# Reading a minibinder interface one substitution at a time

The target is a carboxymuconolactone decarboxylase family protein from Halieaceae, possibly a single domain of it.

Target sequence: MNWINGGTDRATTLASVPELAGTFKALYESFWTQPHIPGMTLELCRLRLAQLHNSDLEWARKDCEIGAGKREQLAGWSSCDGFTHAERACIEFTEIYAMDAQAITDDIAAAVKGHYGDAGLVALVEALGIFDGMTRLSLLWQLSAPDVAKNGGQGE

Starting binder, 67 residues: ALDHPQRLILERRQELDDSPRAGSRRGKWRKRRLLRFGRRYGRQEREKAEERGEDTSDLDEFLRELQ

In silico complex, binder last:
């Protein structure tokens, strides 16, 4: 059930408040053009958040190319060799961020800084906040789950 | 076998329980948030496994651990 009339996708729904939508669009697009952390790495983290929240919409969305086979391997990232050390550091950071951000240790943060510096770590943390928020927004408004049963605890 | 998020959730729960601040307001809030996330994630994974006809016994035990 969608709460916002005419809102069938994220961009259309956000356009109900055009002042915020314009500012948000500019911010969101800047994550993919900034030079401090690769867009492919941010996309892997975004997709991991979608998996952790079980968001079909955010999983299906493609903001940046990530390389052959990486979508299929992402859920098993910790036990395969399909990801670089830099990608692994950021994906692990992302999982802890989603579960309990205060459990991010100095070593986990330092692994990201070792690859991308202070600016890359800041870019990652800012991006994760936005990606997590957008994933939750998509779930809240059910933009991507047309066949999901809404009968929690009552059966189908 | 538990996946990486499931192992991480159990590990983090134990670390929060062992913390000197486990009884503090902040410690209690962190634990409640972690368990809420873990139960939601585990139920989602169990539902997917059930839809695929896969064994759910490890997930059932995981969810029991978080009660």
């Amino acid at each position: 059930m969608n709460w916002i009339n005419g809102g069938t996708d994220r961009a259309t729904t956000l356009a109900s408040v055009p002042e915020l939508a314009g500012t948000f669009k500019a911010l969101y697009e800047s994550f993919w053009t900034q030079p401090h952390i690769p867009g492919m790495t941010l996309e892997l983290c975004r997709l991991r958040l979608a998996q952790l929240h079980n968001s079909d919409l955010e999983w299906a969305r493609k903001d940046c190319e990530i390389g052959a086979g990486k979508r299929e391997q992402l859920a098993g990232w910790s036990s395969c060799d399909g990801f670089t050390h830099a990608e692994r550091a950021c994906i692990e950071f992302t999982e802890i961020y989603a579960m309990d951000a205060q459990a991010i240790t100095d070593d986990i943060a330092a692994a990201v800084k070792g690859h991308y510096g202070d600016a890359g770590l800041v870019a990652l943390v800012e991006a994760l906040g936005i990606f997590d928020g957008m994933t939750r927004l998509s779930l809240l408004w059910q933009l991507s789950a047309p066949d999901v049963a809404k009968n929690g605890g009552q059966g189908e | 076998a538990l996946d990486h998020p499931q192992r991480l959730i159990l590990e983090r729960r134990q670390e929060l329980d062992d913390s000197p601040r486990a009884g503090s307001r902040r410690g209690k809030w962190r634990k409640r948030r972690l368990l809420r996330f873990g139960r939601r994630y585990g139920r989602q994974e169990r539902e997917k496994a059930e839809e695929r006809g896969e064994d759910t016994s490890d997930l059932d035990e995981f969810l029991r651990e978080l009660q």

The target's site includes helical residues L52, H53, E92, E95, I96, A98, M99, Q102 and A103, and loop residues N54, W77, S78 and D100. The binder meets it with helices 1 and 2.

Structures and outcomes alike are computed, not measured, and each effect comes from comparing predicted interfaces. Every mutant is made from the template, the best design so far, and judged against it. Substitutions are always in the binder.

## 1. L8M

Problem: L8, in binder helix 1, rests against target M99. Is the L8M mutant predicted to bind more strongly than the template, or more weakly?

Solution: Neither; predicted binding is about equal, and the template stays. M8 touches target I96 as well as M99, and binder H4 gains a hydrogen bond to target E92. One hydrophobic side chain seems to stand in for another.

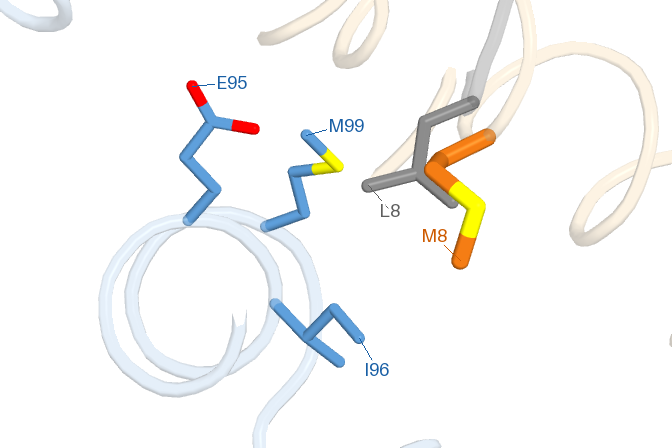
L8M beside target E95, I96 and M99, with the old side chain gray, the new one orange and target residues blue. Each close-up shows one of several predicted models, with close polar atoms joined by dashes; the description keeps to bonds found in a majority of the models.

## 2. Y41R

Problem: Y41, in binder helix 2, lies against target L52. Does Y41R leave the target more firmly bound in the prediction?

Solution: No, far less firmly, so Y41 stays. The mutant has no reliable bound arrangement. A flexible, charged side chain is probably a poor replacement for a ring covering leucine.

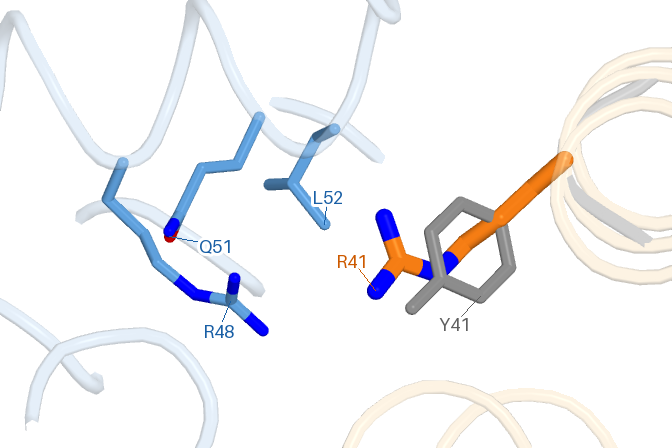
Y41R, laid onto the template's pose, with target R48, Q51 and L52.

## 3. R26A

Problem: R26, in binder helix 2, only grazes target Q102. How does R26A affect the modelled bound state?

Solution: It is essentially unaltered, and R26 stays. A26 makes no lasting target contact, while binder R40 and Q44 gain hydrogen bonds to target H53 and the L52 backbone, respectively. The arginine appears dispensable.

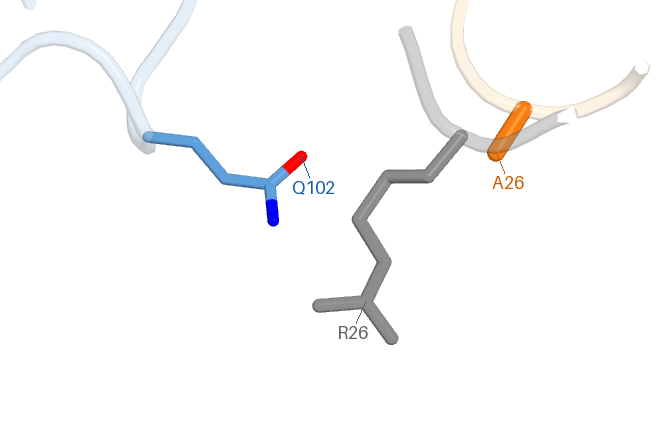
R26A with target Q102.

## 4. H4R

Problem: H4, in binder helix 1, touches target W77 and S78 and hydrogen-bonds to E95. Which describes the H4R mutant, a stronger or a weaker predicted binder?

Solution: A stronger one, and it becomes the template. R4 keeps both loop contacts and forms salt bridges with target E92 and E95. Its reach and positive charge likely suit this acidic pair better than histidine, which is mostly neutral.

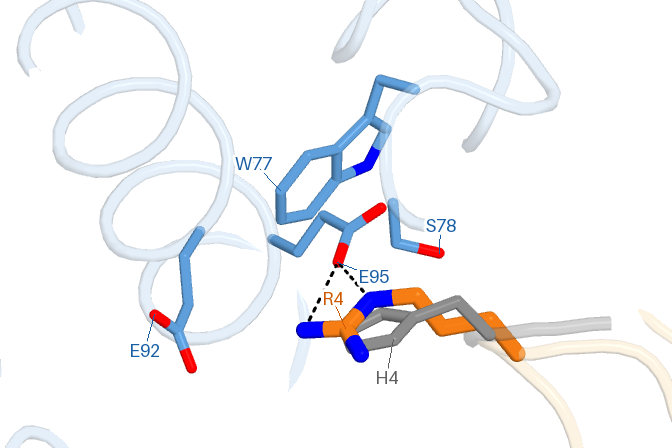
H4R with target W77, S78, E92 and E95.

## 5. R4N

Problem: Binder R4 touches target W77 and S78 and pairs with E92 and E95. Is the target expected to be held more firmly after R4N?

Solution: No, less firmly, so R4 stays. N4 touches S78 and hydrogen-bonds to E95, but loses W77 and both salt bridges. Binder R12 gains a salt bridge to target D100 and contact with A103, apparently too little to compensate.

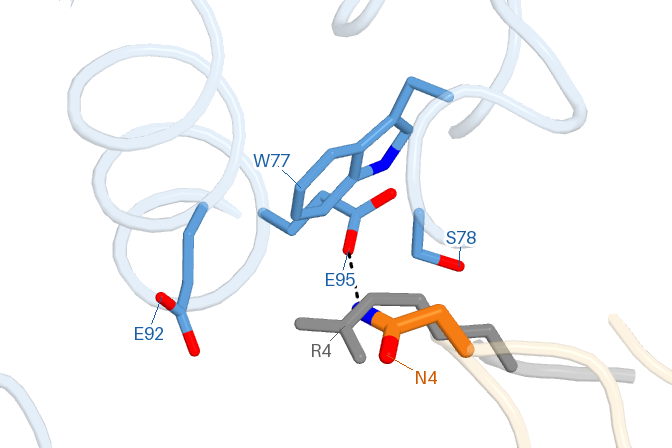
R4N with target W77, S78, E92 and E95.

## 6. L16R

Problem: L16, in binder helix 1, just brushes target D100. What is the predicted impact of L16R on the bound state?

Solution: It is greatly destabilised, and L16 stays. No dependable placement emerges for the mutant, despite the nearby negative charge. The slight original contact does not explain this; the leucine may support the binder's own fold.

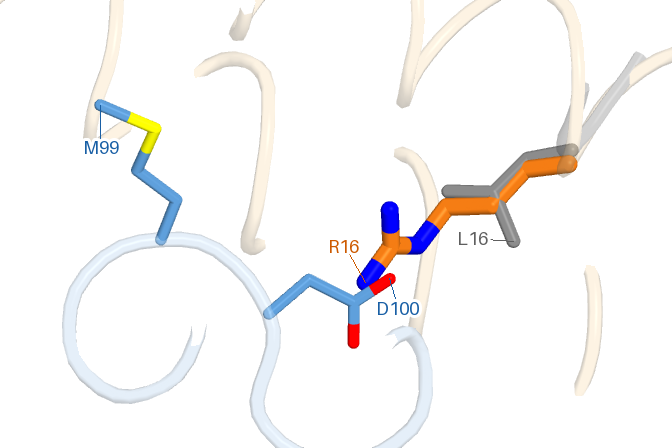
L16R, laid onto the template's pose, with target M99 and D100.

## 7. L8K

Problem: Binder L8 sits against target M99. Does L8K make a stronger or a weaker predicted binder?

Solution: A weaker one, so L8 stays. K8 still touches M99 but forms no salt bridge. Lysine probably brings an unpaired charge to a spot that leucine and methionine fill equally well.

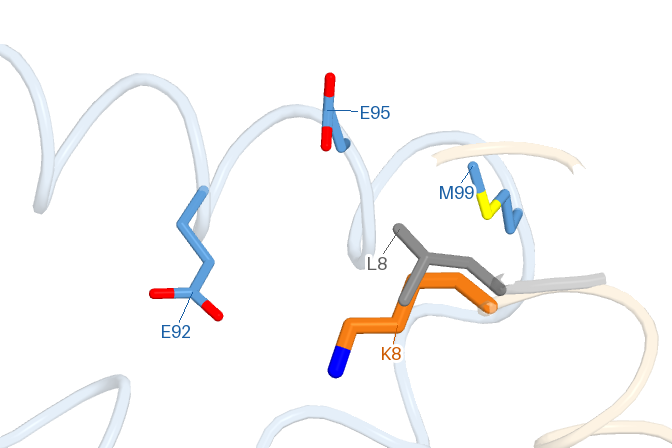
L8K with target E92, E95 and M99.

## 8. Q44N

Problem: Q44, in binder helix 2, contacts N54 in a target loop. Does Q44N tighten the modelled hold on the target?

Solution: Yes, and this mutant becomes the template. N44 contacts the same N54, so the contacts do not explain the gain. An amide one methylene shorter may simply fit better.

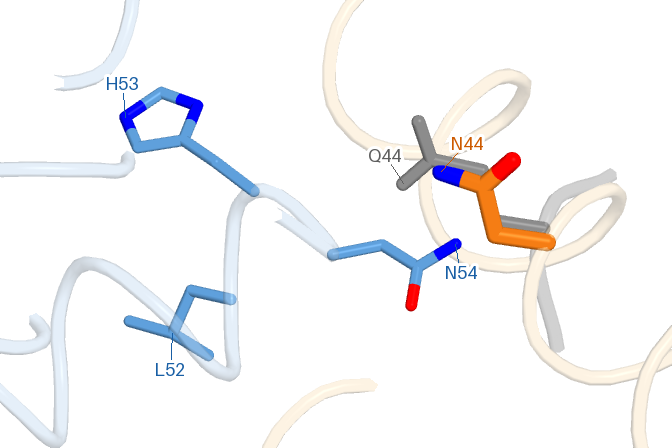
Q44N with target L52, H53 and N54.

## 9. Y41N

Problem: The ring of binder Y41 covers target L52. How does Y41N affect the computed bound state?

Solution: It is strongly destabilised, and Y41 stays. N41 hydrogen-bonds to the L52 backbone but gives up the packing. Together with Y41R, this suggests that the ring's broad nonpolar surface is what matters.

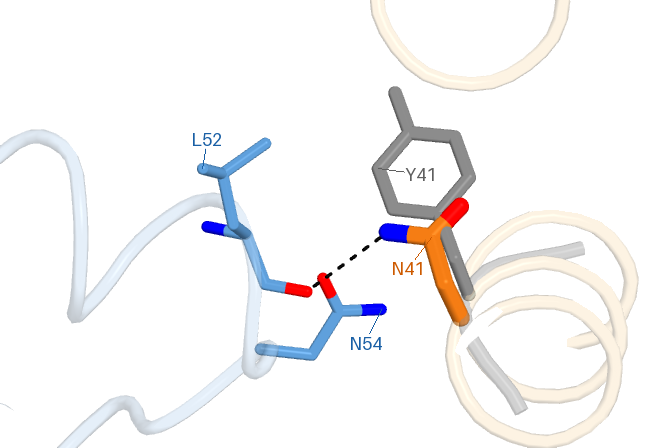
Y41N with target L52 and N54.

## 10. R26D

Problem: In the current template, binder R26 hydrogen-bonds to target Q102. Is the R26D mutant expected to be a stronger binder or a weaker one?

Solution: Neither; it is roughly equivalent, and R26 stays. D26 only skims Q102. Since both removing and reversing the charge make little difference, this position probably contributes little.

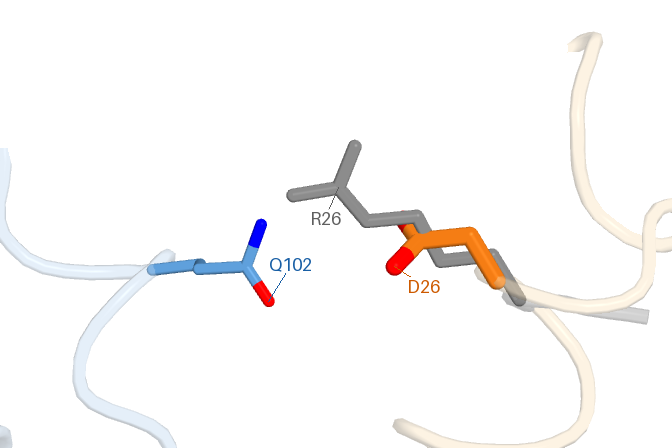
R26D with target Q102.

## 11. L8I

Problem: Binder L8 contacts target M99. Would L8I leave the target more firmly bound in the prediction?

Solution: No, about as firmly, so L8 stays. I8 touches target I96 and M99, and binder P5 gains contact with M99. With leucine, methionine and isoleucine level and lysine behind, hydrophobicity seems to count for more than exact shape.

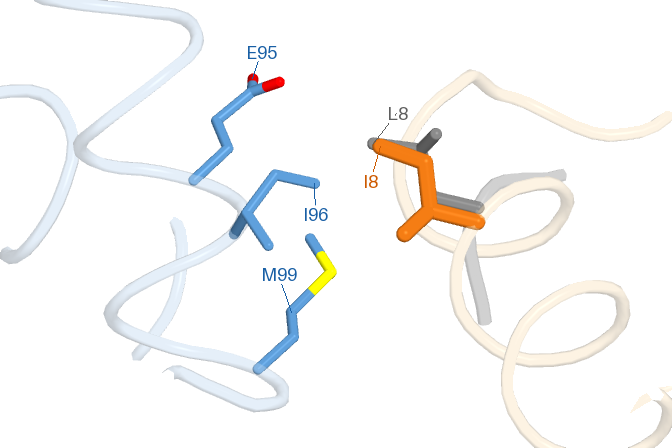
L8I with target E95, I96 and M99.

## 12. F37Q

Problem: F37, in binder helix 2, nestles against target A98 and M99. What does F37Q do to the predicted bound state?

Solution: It destabilises it severely, and F37 stays. The mutant cannot be placed on the target with confidence. A smaller, polar side chain presumably fails to cover this hydrophobic patch.

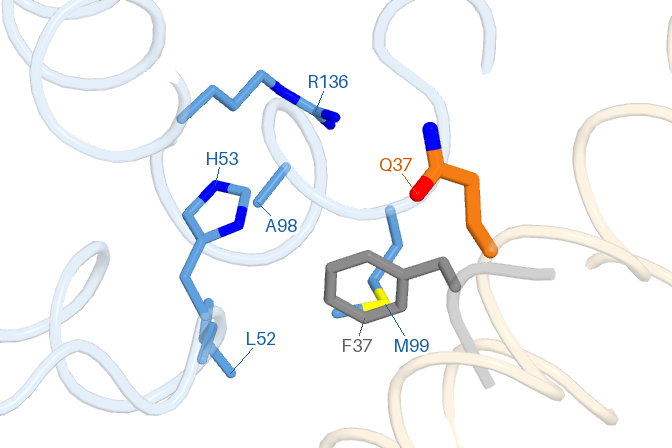
F37Q with target L52, H53, A98, M99 and R136.

## 13. K48Y

Problem: K48, in binder helix 2, has only a glancing contact with target N54. Is the K48Y mutant a stronger or a weaker predicted binder?

Solution: A much weaker one, so K48 stays. Y48 has no persistent target contact. Losing so faint a touch does not account for a drop this large.

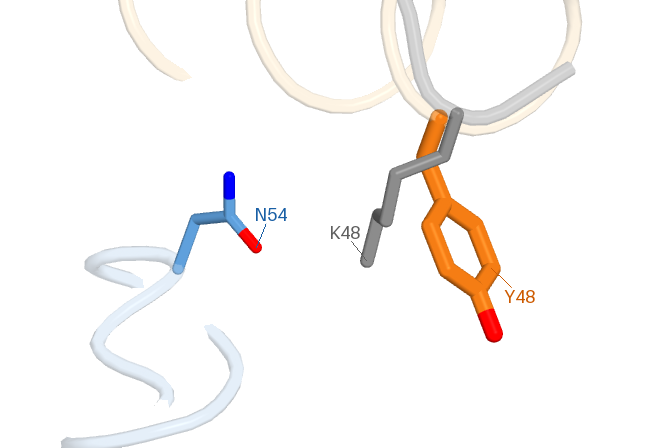
K48Y with target N54.

## 14. F37W

Problem: Binder F37 lies on target A98 and M99. Is the target predicted to be held more firmly after F37W?

Solution: No, about as firmly, and F37 stays. W37 keeps both contacts and adds target L52 and H53, while binder R12 gains contact with M99. The patch seems to accept either aromatic ring without rewarding extra size.

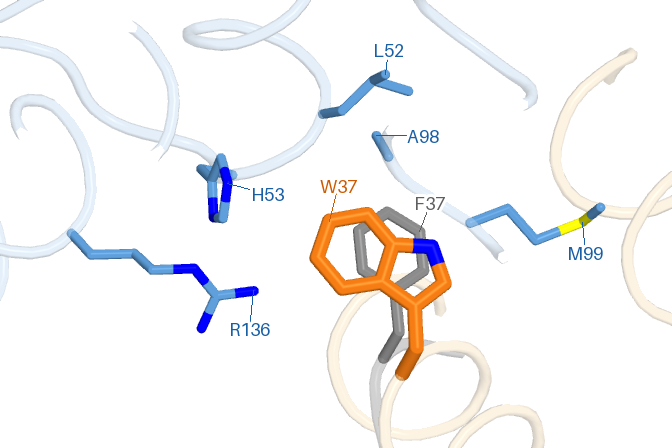
F37W with target L52, H53, A98, M99 and R136.

## 15. N44F

Problem: Binder N44 sits against target N54. How would you describe the effect of N44F on the modelled bound state?

Solution: It is destabilised, so N44 stays. F44 still touches N54, and binder L8 gains contact with target I96. Asparagine outdoes both glutamine and phenylalanine, which suggests that this spot prefers a compact side chain.

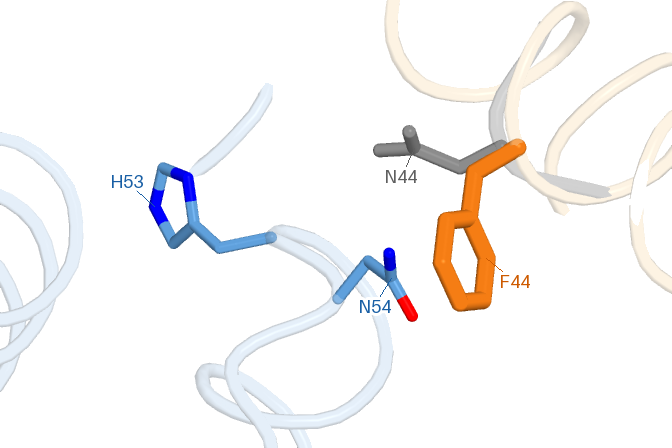
N44F with target H53 and N54.

## 16. R12Q

Problem: R12, in binder helix 1, touches target D100 and A103 and forms a salt bridge with D100. Does R12Q give a stronger or a weaker predicted binder?

Solution: A stronger one, which becomes the template. Q12 hydrogen-bonds to D100, keeps A103 and adds contact with M99. A neutral amide may sit more comfortably beside these nonpolar residues while still satisfying the aspartate.

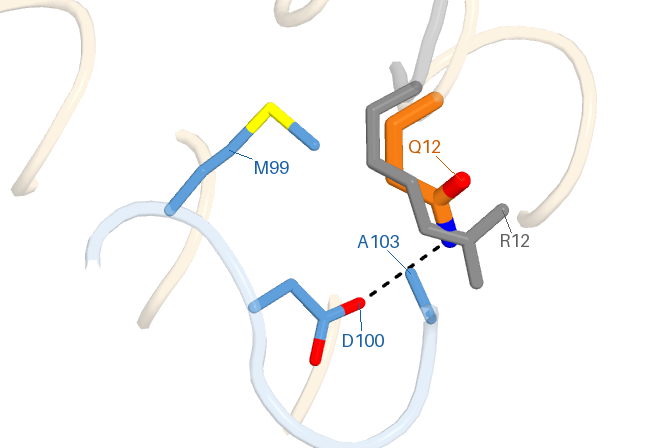
R12Q with target M99, D100 and A103.

## 17. P5F

Problem: P5, in binder helix 1, touches target L52. Does P5F firm up the predicted binding?

Solution: No, it remains much the same, and P5 stays. F5 touches target L52, E95 and M99, and binder R30 gains packing against D100. The added contacts bring no clear benefit, so proline may already cover enough.

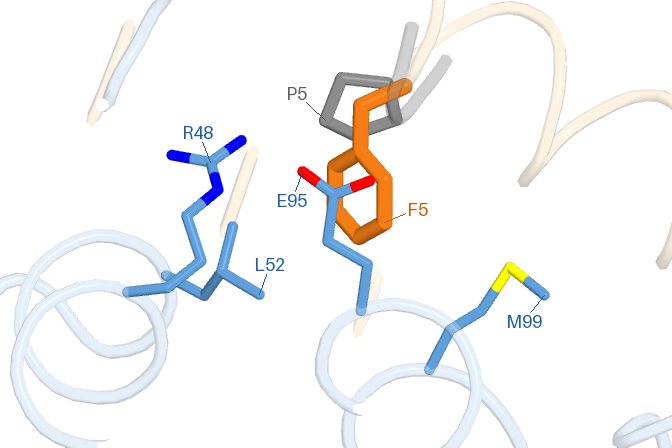
P5F with target R48, L52, E95 and M99.

## 18. K48F

Problem: Binder K48 lightly brushes target N54. What is the expected impact of K48F on the bound state?

Solution: It is destabilised, and K48 stays. F48 packs against N54, so lost contact is not the explanation. Both aromatic substitutions here do harm, perhaps because this peripheral position suits a flexible, charged side chain.

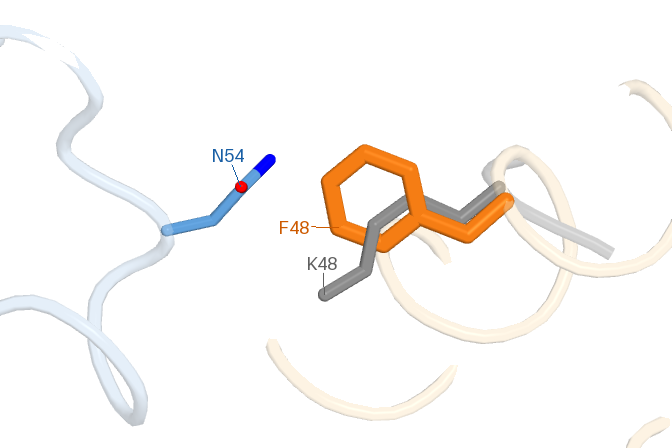
K48F with target N54.

## 19. E65A

Problem: E65, in binder helix 3, has no stable contact with the target. Is the E65A mutant predicted to bind more strongly or more weakly?

Solution: Neither; it is about equivalent, and E65 stays. A65 also makes no stable contact, consistent with a position outside the interface.

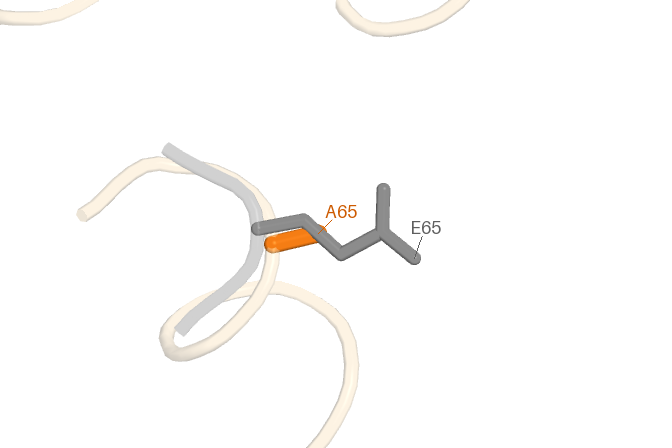
E65A, with no target residue close enough to be drawn.

## What this target wants

The best design carries H4R, Q44N and R12Q. It is predicted to bind far better than the starting binder, with a confidently modelled interface.

Final sequence: ALDRPQRLILEQRQELDDSPRAGSRRGKWRKRRLLRFGRRYGRNEREKAEERGEDTSDLDEFLRELQ

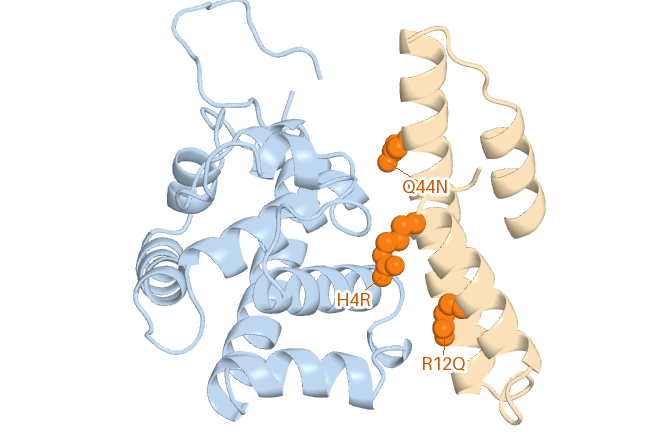
The final complex, with the target pale blue, the binder pale orange and side chains that differ from the start as orange spheres.

The predictions favor a hydrophobic centre around target M99, which binder L8, I9, L34 and F37 all touch. Position 8 accepts leucine, methionine or isoleucine, and position 37 either phenylalanine or tryptophan. Binder Y41 and P5 cover target L52, and neither replacement tried for the tyrosine comes close.

Around that centre, the predictions favor arginine at binder position 4 for target E92 and E95, glutamine at 12 for D100, and a compact asparagine at 44 beside N54. Binder R30 bonds to target D100 and Q102, though it is never varied. Binder R40 lies near the like-charged target R136, a possible liability that also goes untested. Positions 26 and 65 tolerate the substitutions tried.

The predictions disfavor lysine at binder position 8, glutamine at 37, arginine or asparagine at 41, asparagine at 4, and aromatic rings at 44 or 48. They also favor keeping L16, even though it scarcely meets the target.